Q: The target is an AraC family transcriptional regulator from Nocardiaceae, and the binder is a nanobody.
Target sequence: MSHDEIVIKSVPGVRVAELTGTAGGFDPERIGPVVKPLFGALMDGLADAGIEGVGPAVAYYERTPVGEDVVVHAGIPVSPEVRSGRGFAVLDLPEIPRAATLVYRGAMEHVLPAWRSLEQWIDENGYRADGPARERYLVYTENPDDWVTELQVPVTAS
Starting nanobody, numbered straight along the chain: QVKLEESGGGLVQAGGSLRLSCAASGSINSIQFMGWFRQAPGKEREFVADIETGDGKTYYADSVKGRFTIYRDNYKNTVYLQMNSLKPEDTAVYYCNAFVLVPLQSYWGQGTQVTVSS

A model of the two together, with the target as the first chain:
Amino acid sequence: MSHDEIVIKSVPGVRVAELTGTAGGFDPERIGPVVKPLFGALMDGLADAGIEGVGPAVAYYERTPVGEDVVVHAGIPVSPEVRSGRGFAVLDLPEIPRAATLVYRGAMEHVLPAWRSLEQWIDENGYRADGPARERYLVYTENPDDWVTELQVPVTAS
Amino acid sequence: QVKLEESGGGLVQAGGSLRLSCAASGSINSIQFMGWFRQAPGKEREFVADIETGDGKTYYADSVKGRFTIYRDNYKNTVYLQMNSLKPEDTAVYYCNAFVLVPLQSYWGQGTQVTVSS
Repeated sequence: MSHDEIVIKSVPGVRVAELTGTAGGFDPERIGPVVKPLFGALMDGLADAGIEGVGPAVAYYERTPVGEDVVVHAGIPVSPEVRSGRGFAVLDLPEIPRAATLVYRGAMEHVLPAWRSLEQWIDENGYRADGPARERYLVYTENPDDWVTELQVPVTAS
Repeated sequence: QVKLEESGGGLVQAGGSLRLSCAASGSINSIQFMGWFRQAPGKEREFVADIETGDGKTYYADSVKGRFTIYRDNYKNTVYLQMNSLKPEDTAVYYCNAFVLVPLQSYWGQGTQVTVSS
């Protein structure tokens, strides 16, 4: 993976409908079974409420204070006019004034080397991570090998 | 937090072998990669080898392929770098590195000196 794919840019804030779950770790075998049902339930909840998604789905992750558990946040962008929903939260994800971004192409079970490369680039170029990383699912088809995911890391100068 | 302790560096003649060890402690189950970087005097730190903790897949810099082997023990808390057919250009301080994705961070050991004499 080359440096030509990594870009520093701003990411605008977005209102999302969100559901959360917990996984036992960040490897794809543990994340996939959590995140897929969350998006399924979220799509069902939006449909029931007559709300359309208005952009690529997003996921972001937090470590619990103890143990190895990961809190998985699954979000679907919605219109700013959406204020609440039944069975999901509605909240604003903040603008990221400075994000290091990498477009990953392929199935998510092979995403970890892309994250490793992005972190290594951040470290080597005088930045440090400054907030929760995000995955933004740009292309999501029946063939996982065709998926396109933008990896986003909020950064600040070291 | 993750702590890394390297060992196994030393002085060796060209063509010789060394094995570096890196013992990880702390939040070790949060580590997604462990690996080795090196820094020769007057040069920037460079990648040497990496291993994914989940599936054990390995990665090497071109300059060390076929000579160096990275592997983990059965308890997955120690990583080794077997260095064979050593050359004077392998002389450097070798650093263990651990990568954690959530939150996104790398951790570094204090380094161990490898010196290859001609």
Nothing here has been measured: the structures, the contacts and every effect on binding are computed. The first round makes two changes to the nanobody, Tyr59Asp in CDR2 and Leu104Lys in CDR3. Tyr59 only grazes the target's Pro113, while Leu104 packs against the target's Glu119, Ala129 and Val153. What happens?

A: The pair scores far below the starting design, which stays the best design so far. The model finds no placement it trusts, so there are no new contacts to read. Lysine's charge probably suits the nonpolar surface of Ala129 and Val153 poorly, but the round cannot separate the two changes.

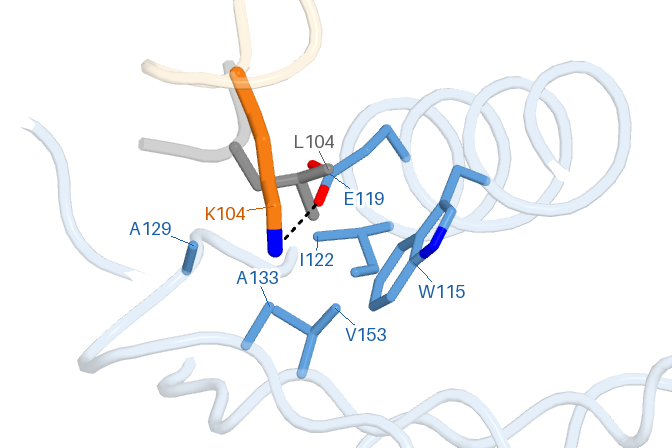
Leu104Lys with the target's Trp115, Glu119, Ala129 and Val153; the old side chain is gray, the new one orange and the target's residues blue. In every panel, a dashed line is a polar contact in that particular model; the text goes by what most predictions agree on, which may be fewer bonds.

Q: The next round makes one change in CDR1, Phe33Leu. The phenylalanine packs on the target's Leu112, Pro113 and Arg116. Does a smaller side chain do as well?

A: It is predicted to bind better, and becomes the best design so far. Leu33 keeps Leu112 and Arg116 but gives up Pro113. Nearby, the binder's Gln32 now packs on the target's Phe26 and the binder's Phe37 on Arg116, while the binder's Glu52 comes near the like-charged Glu29. The smaller side chain may leave its neighbors more room.

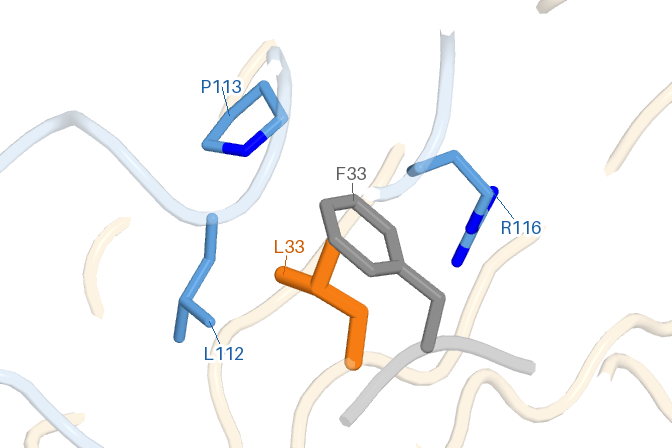
Phe33Leu beside the target's Leu112, Pro113 and Arg116.

Q: Now Tyr59Phe and Phe99Asn together. Tyr59 currently hydrogen-bonds to the target's His110 and packs on Pro113. Phe99, in CDR3, lies against the target's Trp115, Arg116 and Glu119. How does the pair fare?

A: Far worse, by prediction, so the best design so far is unchanged. Again no reliable placement emerges. Phenylalanine lacks tyrosine's hydroxyl, and asparagine lacks the aromatic ring that covered the target's helix; either loss could matter, and this round cannot say which does.

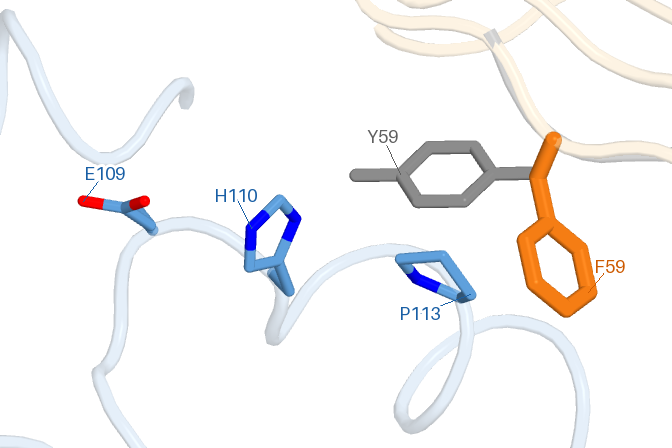
Tyr59Phe, laid onto the earlier design's pose, near the target's Glu109, His110 and Pro113.

Q: Two neighbors at the end of CDR3 change next: Gln105Lys and Ser106His. Gln105 has only a marginal contact with the target's Glu119, whereas Ser106 hydrogen-bonds to that residue through both its backbone and its side chain. Is a more basic pair favored beside an acidic residue?

A: No, it scores below the best design so far, which is kept. Lys105 still makes only marginal contact with Glu119. His106 keeps a side-chain hydrogen bond to Glu119 and packs on it and on the target's Asp123, but the backbone bond is gone. Histidine's bulk may fit less well where serine sat, though the contacts do not settle it.

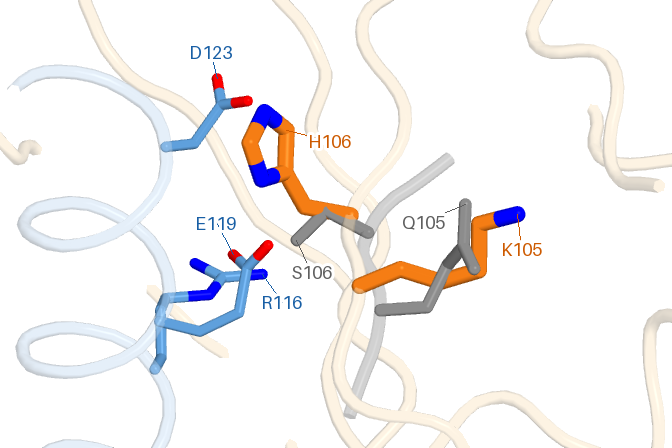
Ser106His and Gln105Lys near the target's Arg116, Glu119 and Asp123.

Q: The following round changes Phe99 alone, to threonine: Phe99Thr. The ring being removed packs on the target's Trp115, Arg116 and Glu119. Can a small polar residue stand in?

A: It is predicted to bind far worse, and the change is dropped. Thr99 hydrogen-bonds to Arg116 but loses the packing. The binder's Leu101 gains contact with the target's Leu112, while Gln32 loses it and Ser106 loses its backbone bond to Glu119. One hydrogen bond probably cannot replace the broad aromatic contact.

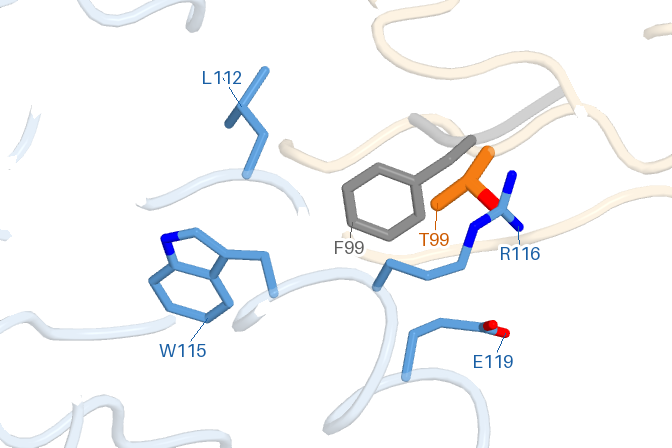
Phe99Thr with the target's Leu112, Trp115, Arg116 and Glu119.

Q: Next come Leu33Tyr in CDR1 and Val100Ala in CDR3. Leu33 packs on the target's Leu112 and Arg116; Val100 scarcely meets the target's Arg63. What does the pair do?

A: It scores far below the best design so far, which stands. The model offers no dependable placement. Tyrosine is larger and more polar than leucine, which may not suit this spot, but Val100Ala came along with it and its share is unknown.

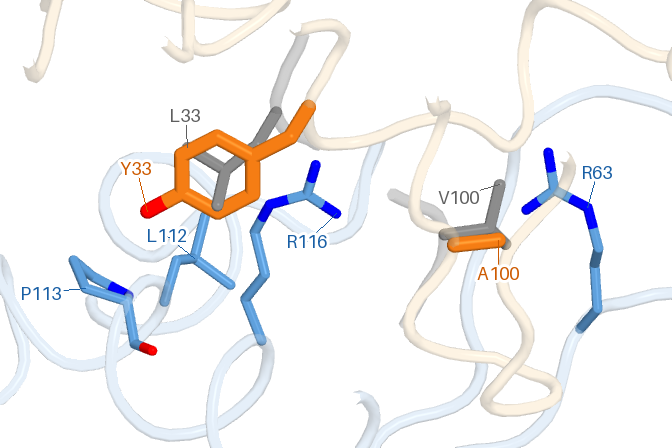
Leu33Tyr and Val100Ala near the target's Arg63, Leu112, Pro113 and Arg116.

Q: This round stays within CDR3, with Leu101Val and Ser106Glu. Leu101 packs on the target's Phe26 and Trp115, and Ser106 hydrogen-bonds to Glu119 through backbone and side chain. What is the result?

A: The prediction is far worse binding, again without a trustworthy placement, so neither change is carried forward. Glu106 would put a negative charge near the target's negative Glu119, a plausible source of repulsion. The effect of Leu101Val cannot be read from this pair.

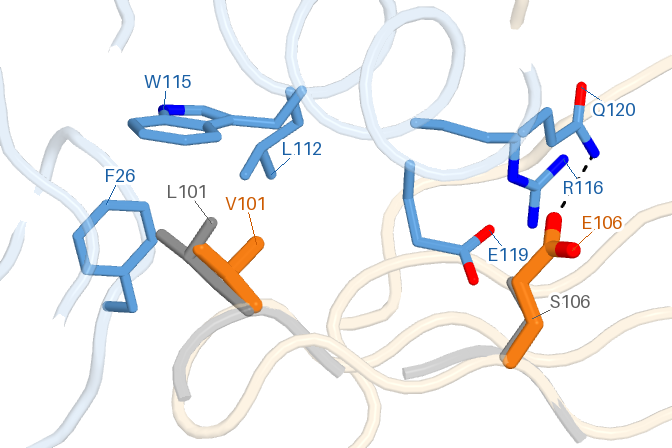
Ser106Glu and Leu101Val around the target's Phe26, Trp115, Arg116 and Glu119.

Q: Leu101Val appears again, now with Gln32Glu in CDR1. Gln32 packs on the target's Phe26 and Leu112, and Leu101 on Phe26 and Trp115. Does the new partner alter the picture?

A: This pair scores above the best design so far and replaces it. Glu32 forms a salt bridge with the target's Arg63, and its side chain hydrogen-bonds to the backbone of Phe26 and Asp27, despite the like charge of Asp27. Val101 keeps both of its partner's old contacts. The binder's Asp50 also packs on Arg116, while Ser106 loses its backbone bond to Glu119. The opposite charge facing Arg63 is a likely benefit, though the two changes arrive together.

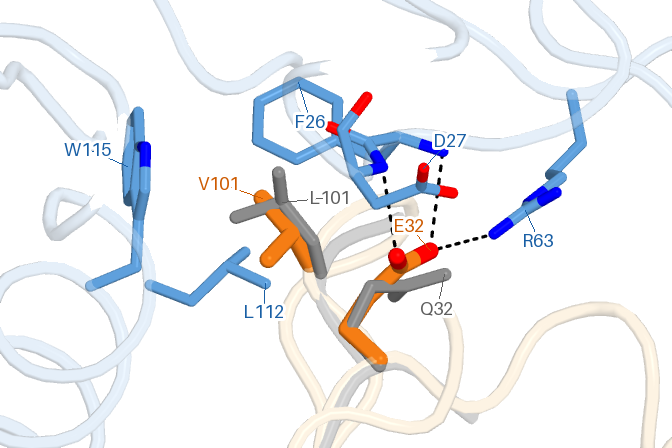
Gln32Glu and Leu101Val with the target's Phe26, Asp27, Arg63 and Trp115.

Q: Ser30Glu and Leu104His follow. Ser30, in CDR1, has a backbone hydrogen bond to the target's Arg63. Leu104 still packs on Glu119, Ala129 and Val153. Where does this land?

A: Far below the best design so far, so both changes are discarded. Yet Glu30 keeps the backbone bond, and His104 keeps the old packing, adds Trp115 and hydrogen-bonds to the backbone of Glu119. Elsewhere Asp50 loses its packing on Arg116, and the binder's Lys57 its bond to the backbone of Glu109. These contacts do not explain so large a drop; a polar ring in a partly nonpolar site may contribute.

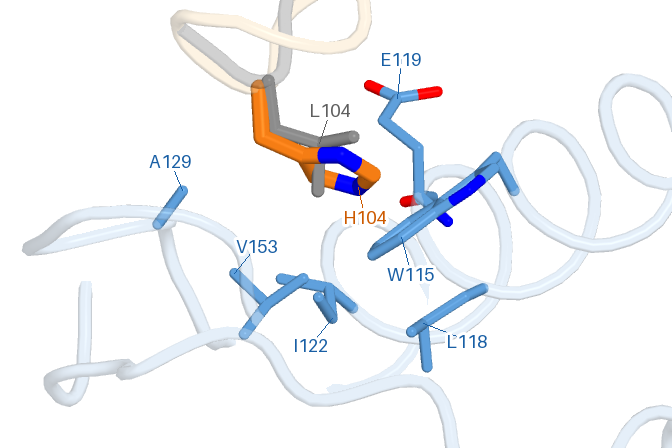
Leu104His near the target's Trp115, Glu119, Ala129 and Val153.

Q: What if phenylalanine returns to position 33, now that Glu32 is next door? The change is Leu33Phe, and Leu33 packs on the target's Leu112 and Arg116.

A: It is predicted to bind worse, so leucine stays. Phe33 regains Pro113 alongside Leu112 and Arg116. However, Glu32 loses its salt bridge with Arg63, and the binder's Phe37 and Asp50 lose their packing on Arg116. The larger ring may be crowding its neighbors, in line with the earlier gain from Phe33Leu.

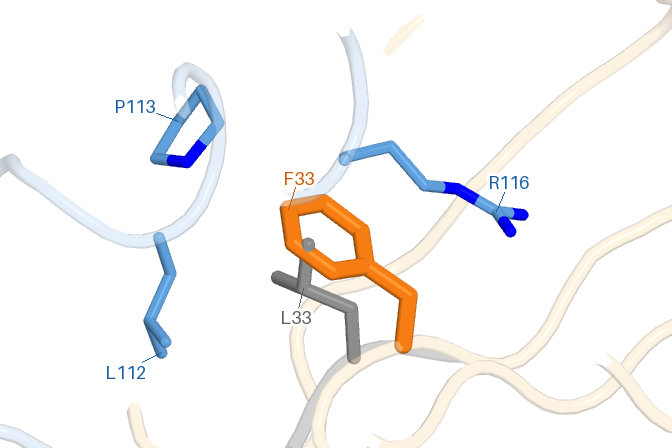
Leu33Phe beside the target's Leu112, Pro113 and Arg116.

Q: Now Glu32Leu, alone. Glu32 has the salt bridge with the target's Arg63, the hydrogen bonds to the backbone of Phe26 and Asp27, and packing on Phe26 and Leu112. Is the charge needed?

A: The prediction says it helps: the leucine version scores below the best design so far, which is retained. Leu32 packs on Phe26, Asp27 and Leu112, and the binder's Val102 picks up the target's Val70 but loses its backbone bond to Arg63. Greasy contact probably does not make up for the lost charge pairing.

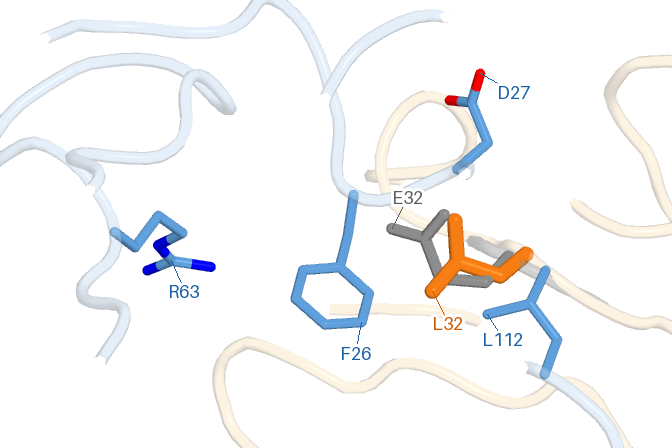
Glu32Leu with the target's Phe26, Asp27, Arg63 and Leu112.

Q: The next pair is Asp55Phe in CDR2 and Leu104Met in CDR3. Asp55 sits against the target's Glu29, a residue of the same charge. Leu104 packs on Glu119, Ala129 and Val153. What do these do together?

A: They are predicted to bind better, and both enter the best design so far. Phe55 packs on the target's Asp27 and Glu29, and Met104 keeps leucine's contacts while adding Trp115. Lys57 now packs on Glu109 instead of His110. Removing a like charge and extending nonpolar contact are both reasonable explanations; the round does not divide the credit.

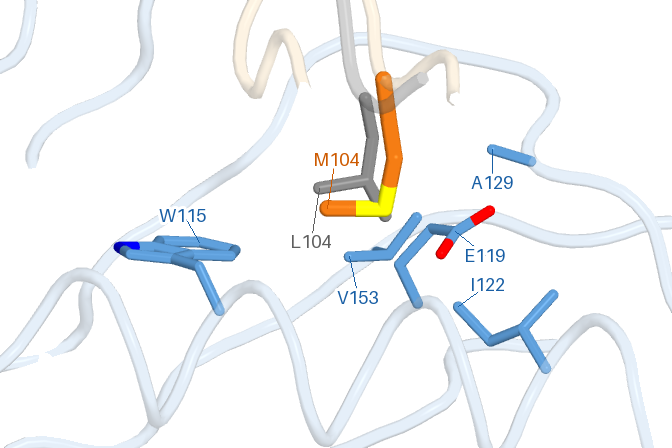
Leu104Met near the target's Trp115, Glu119, Ala129 and Val153.

Q: Glu32Trp and Met104Arg come next. In the current design Glu32 packs on the target's Phe26 and Leu112 and pairs with Arg63; Met104 packs on Trp115, Glu119, Ala129 and Val153. How does this turn out?

A: It scores far below the best design so far, which remains, and the model commits to no placement. Tryptophan gives up the charge that pairs with Arg63, and arginine brings charge to a largely nonpolar contact. Either could hurt, and the round leaves them entangled.

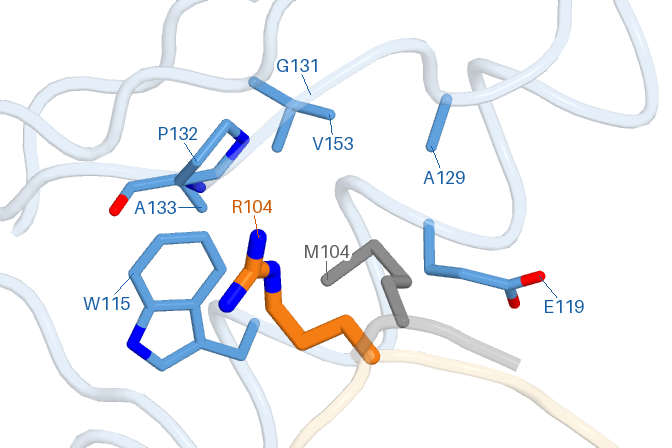
Met104Arg with the target's Trp115, Glu119, Ala129 and Val153.

Q: Then Asn29Ile in CDR1 with Ser106Thr in CDR3. Asn29 hydrogen-bonds to the target's Glu68 and packs on it; Ser106 has a side-chain hydrogen bond to Glu119. Do the replacements hold up?

A: Not by this prediction: binding is worse, and the pair is set aside. Ile29 still packs on Glu68 but cannot hydrogen-bond to it through its side chain, while Thr106 keeps the bond to Glu119. The lost polar contact is the likelier cause, though Ser106Thr is not cleared.

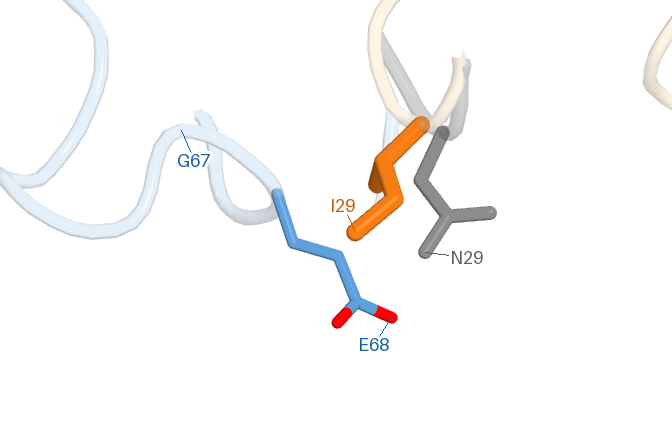
Asn29Ile near the target's Gly67 and Glu68.

Q: Tyr59 changes by itself this time: Tyr59Leu. The tyrosine hydrogen-bonds to the target's His110 and packs on His110 and Pro113. Is the packing enough?

A: Apparently not, since the leucine version scores below the best design so far, and tyrosine is kept. Leu59 still packs on both residues, but the hydrogen bond is gone. Leu33 gains Pro113, Phe55 gains the target's Arg30 and Lys57 gains His110, while Met104 loses Ala129. Losing tyrosine's polar contact is a plausible reason.

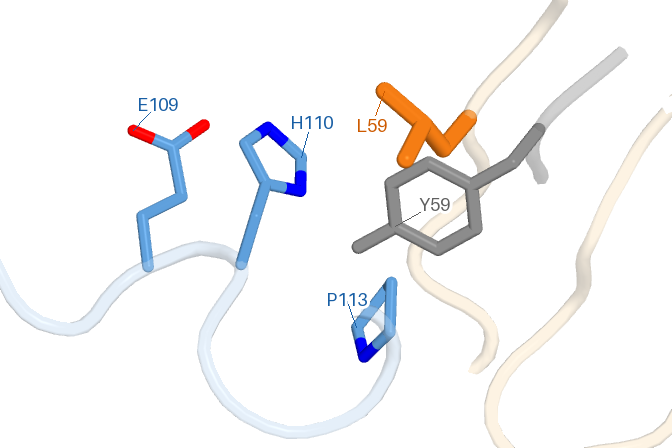
Tyr59Leu with the target's Glu109, His110 and Pro113.

Q: A single CDR3 change follows, Val102Gly. Val102 packs on the target's Phe26, Tyr61, Glu62 and Arg63 and has a backbone hydrogen bond to Arg63. What is left without a side chain?

A: Very little, and the predicted binding is far worse, so valine stays. Gly102 makes only slight contact with Phe26. Ser30 also loses its backbone bond to Arg63, Glu32 its packing on Leu112, and Val101 its packing on Trp115. Leu33 gains Pro113 and Ser106 regains its backbone bond to Glu119. Glycine probably has too little surface to hold this patch.

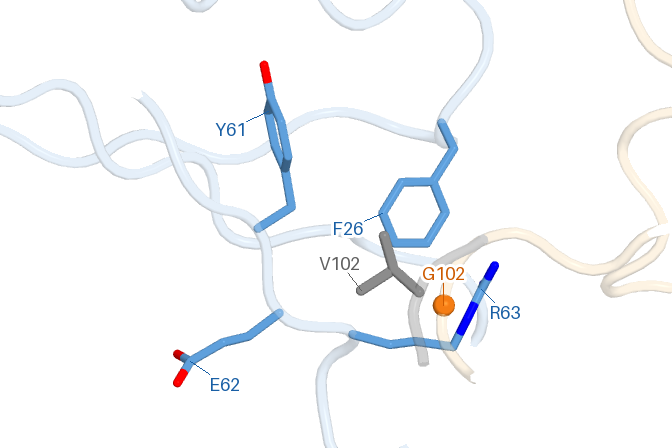
Val102Gly beside the target's Phe26, Tyr61, Glu62 and Arg63.

Q: Next, Glu32Val and Phe99Trp. Glu32 packs on the target's Phe26 and Leu112 and pairs with Arg63; Phe99 packs on Trp115, Arg116 and Glu119. Does a larger aromatic ring help here?

A: The pair scores far below the best design so far, which is unchanged, and its placement is too uncertain to interpret. Valine removes the charge facing Arg63, and tryptophan may be too large for phenylalanine's place. The question about the ring stays open, because it was not changed alone.

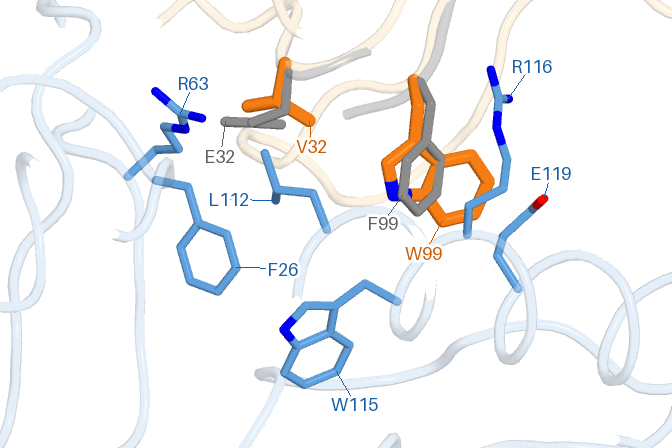
Phe99Trp and Glu32Val, laid onto the earlier design's pose, near the target's Phe26, Arg63, Trp115 and Arg116.

Q: Glu32Leu and Tyr59Leu are now combined. Glu32 has its salt bridge with the target's Arg63 and packing on Phe26 and Leu112; Tyr59 has its hydrogen bond to His110 and packing on His110 and Pro113. What does the combination do?

A: It is predicted to bind far worse, so neither change is kept. Leu32 packs on Phe26, Asp27 and Leu112, but Leu59 has no steady contact with the target. The backbones of Asn29 and Ser30 turn to Glu68, Ser30 leaves Arg63, and Phe37 loses Arg116. Val102 gains Val70, and Glu52 is no longer near Glu29. Losing two polar contacts at once probably weakens both ends of the site.

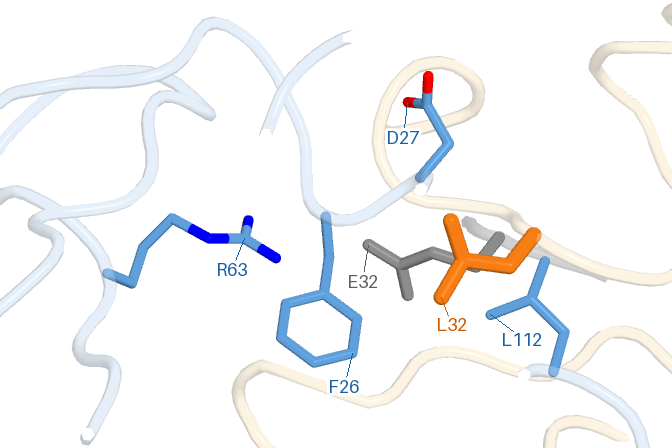
Glu32Leu with the target's Phe26, Asp27, Arg63 and Leu112.

Q: Which design finishes as the best, and how does it differ from the start?

A: It is the one from the round that brought in Asp55Phe and Leu104Met. It also carries Phe33Leu, Gln32Glu and Leu101Val, and it is predicted to bind far better than the starting design.
Final nanobody sequence: QVKLEESGGGLVQAGGSLRLSCAASGSINSIELMGWFRQAPGKEREFVADIETGFGKTYYADSVKGRFTIYRDNYKNTVYLQMNSLKPEDTAVYYCNAFVVVPMQSYWGQGTQVTVSS

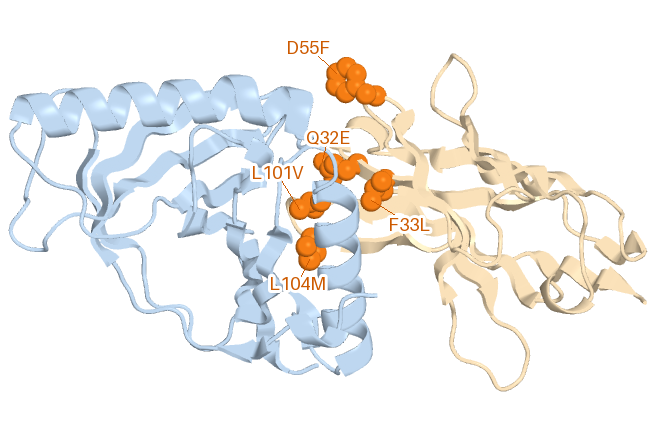
The whole final complex, with the target in pale blue, the binder in pale orange and the side chains that differ from the start as orange spheres.

Q: What, then, does this target want from a binder?

A: The predictions favor a nonpolar core in CDR3 framed by well-placed polar contacts. Position 99 needs a broad aromatic: phenylalanine covers the target's Trp115, Arg116 and Glu119, and threonine alone costs a great deal. Position 102 needs a real side chain, as glycine shows. Position 104 suits leucine or methionine; lysine, histidine and arginine all appear in pairs that score far lower, so charge or strong polarity looks risky there.

In CDR1, position 33 favors leucine over phenylalanine in both direct comparisons. Position 32 favors glutamate, facing the target's Arg63, over leucine. Asparagine at 29 is worth keeping for Glu68, with some doubt, because isoleucine was tried only alongside another change.

In CDR2, position 59 favors tyrosine, which both packs and hydrogen-bonds to His110. Phenylalanine at 55 looks better than an acid beside Glu29, though it arrived with Met104. Small, uncharged serine at 106 seems to suit Glu119: histidine, glutamate and threonine all came in pairs that scored lower. Valine at 101 is tolerated, having appeared in one pair that gained and one that failed.

Asp50 and Asn97, which reach the target's Arg116, were never changed, so their value is read from the modelled contacts alone. What to avoid, then, is charge against the nonpolar patch, negative charge beside Glu29 or Glu119, and trading away a polar contact for grease.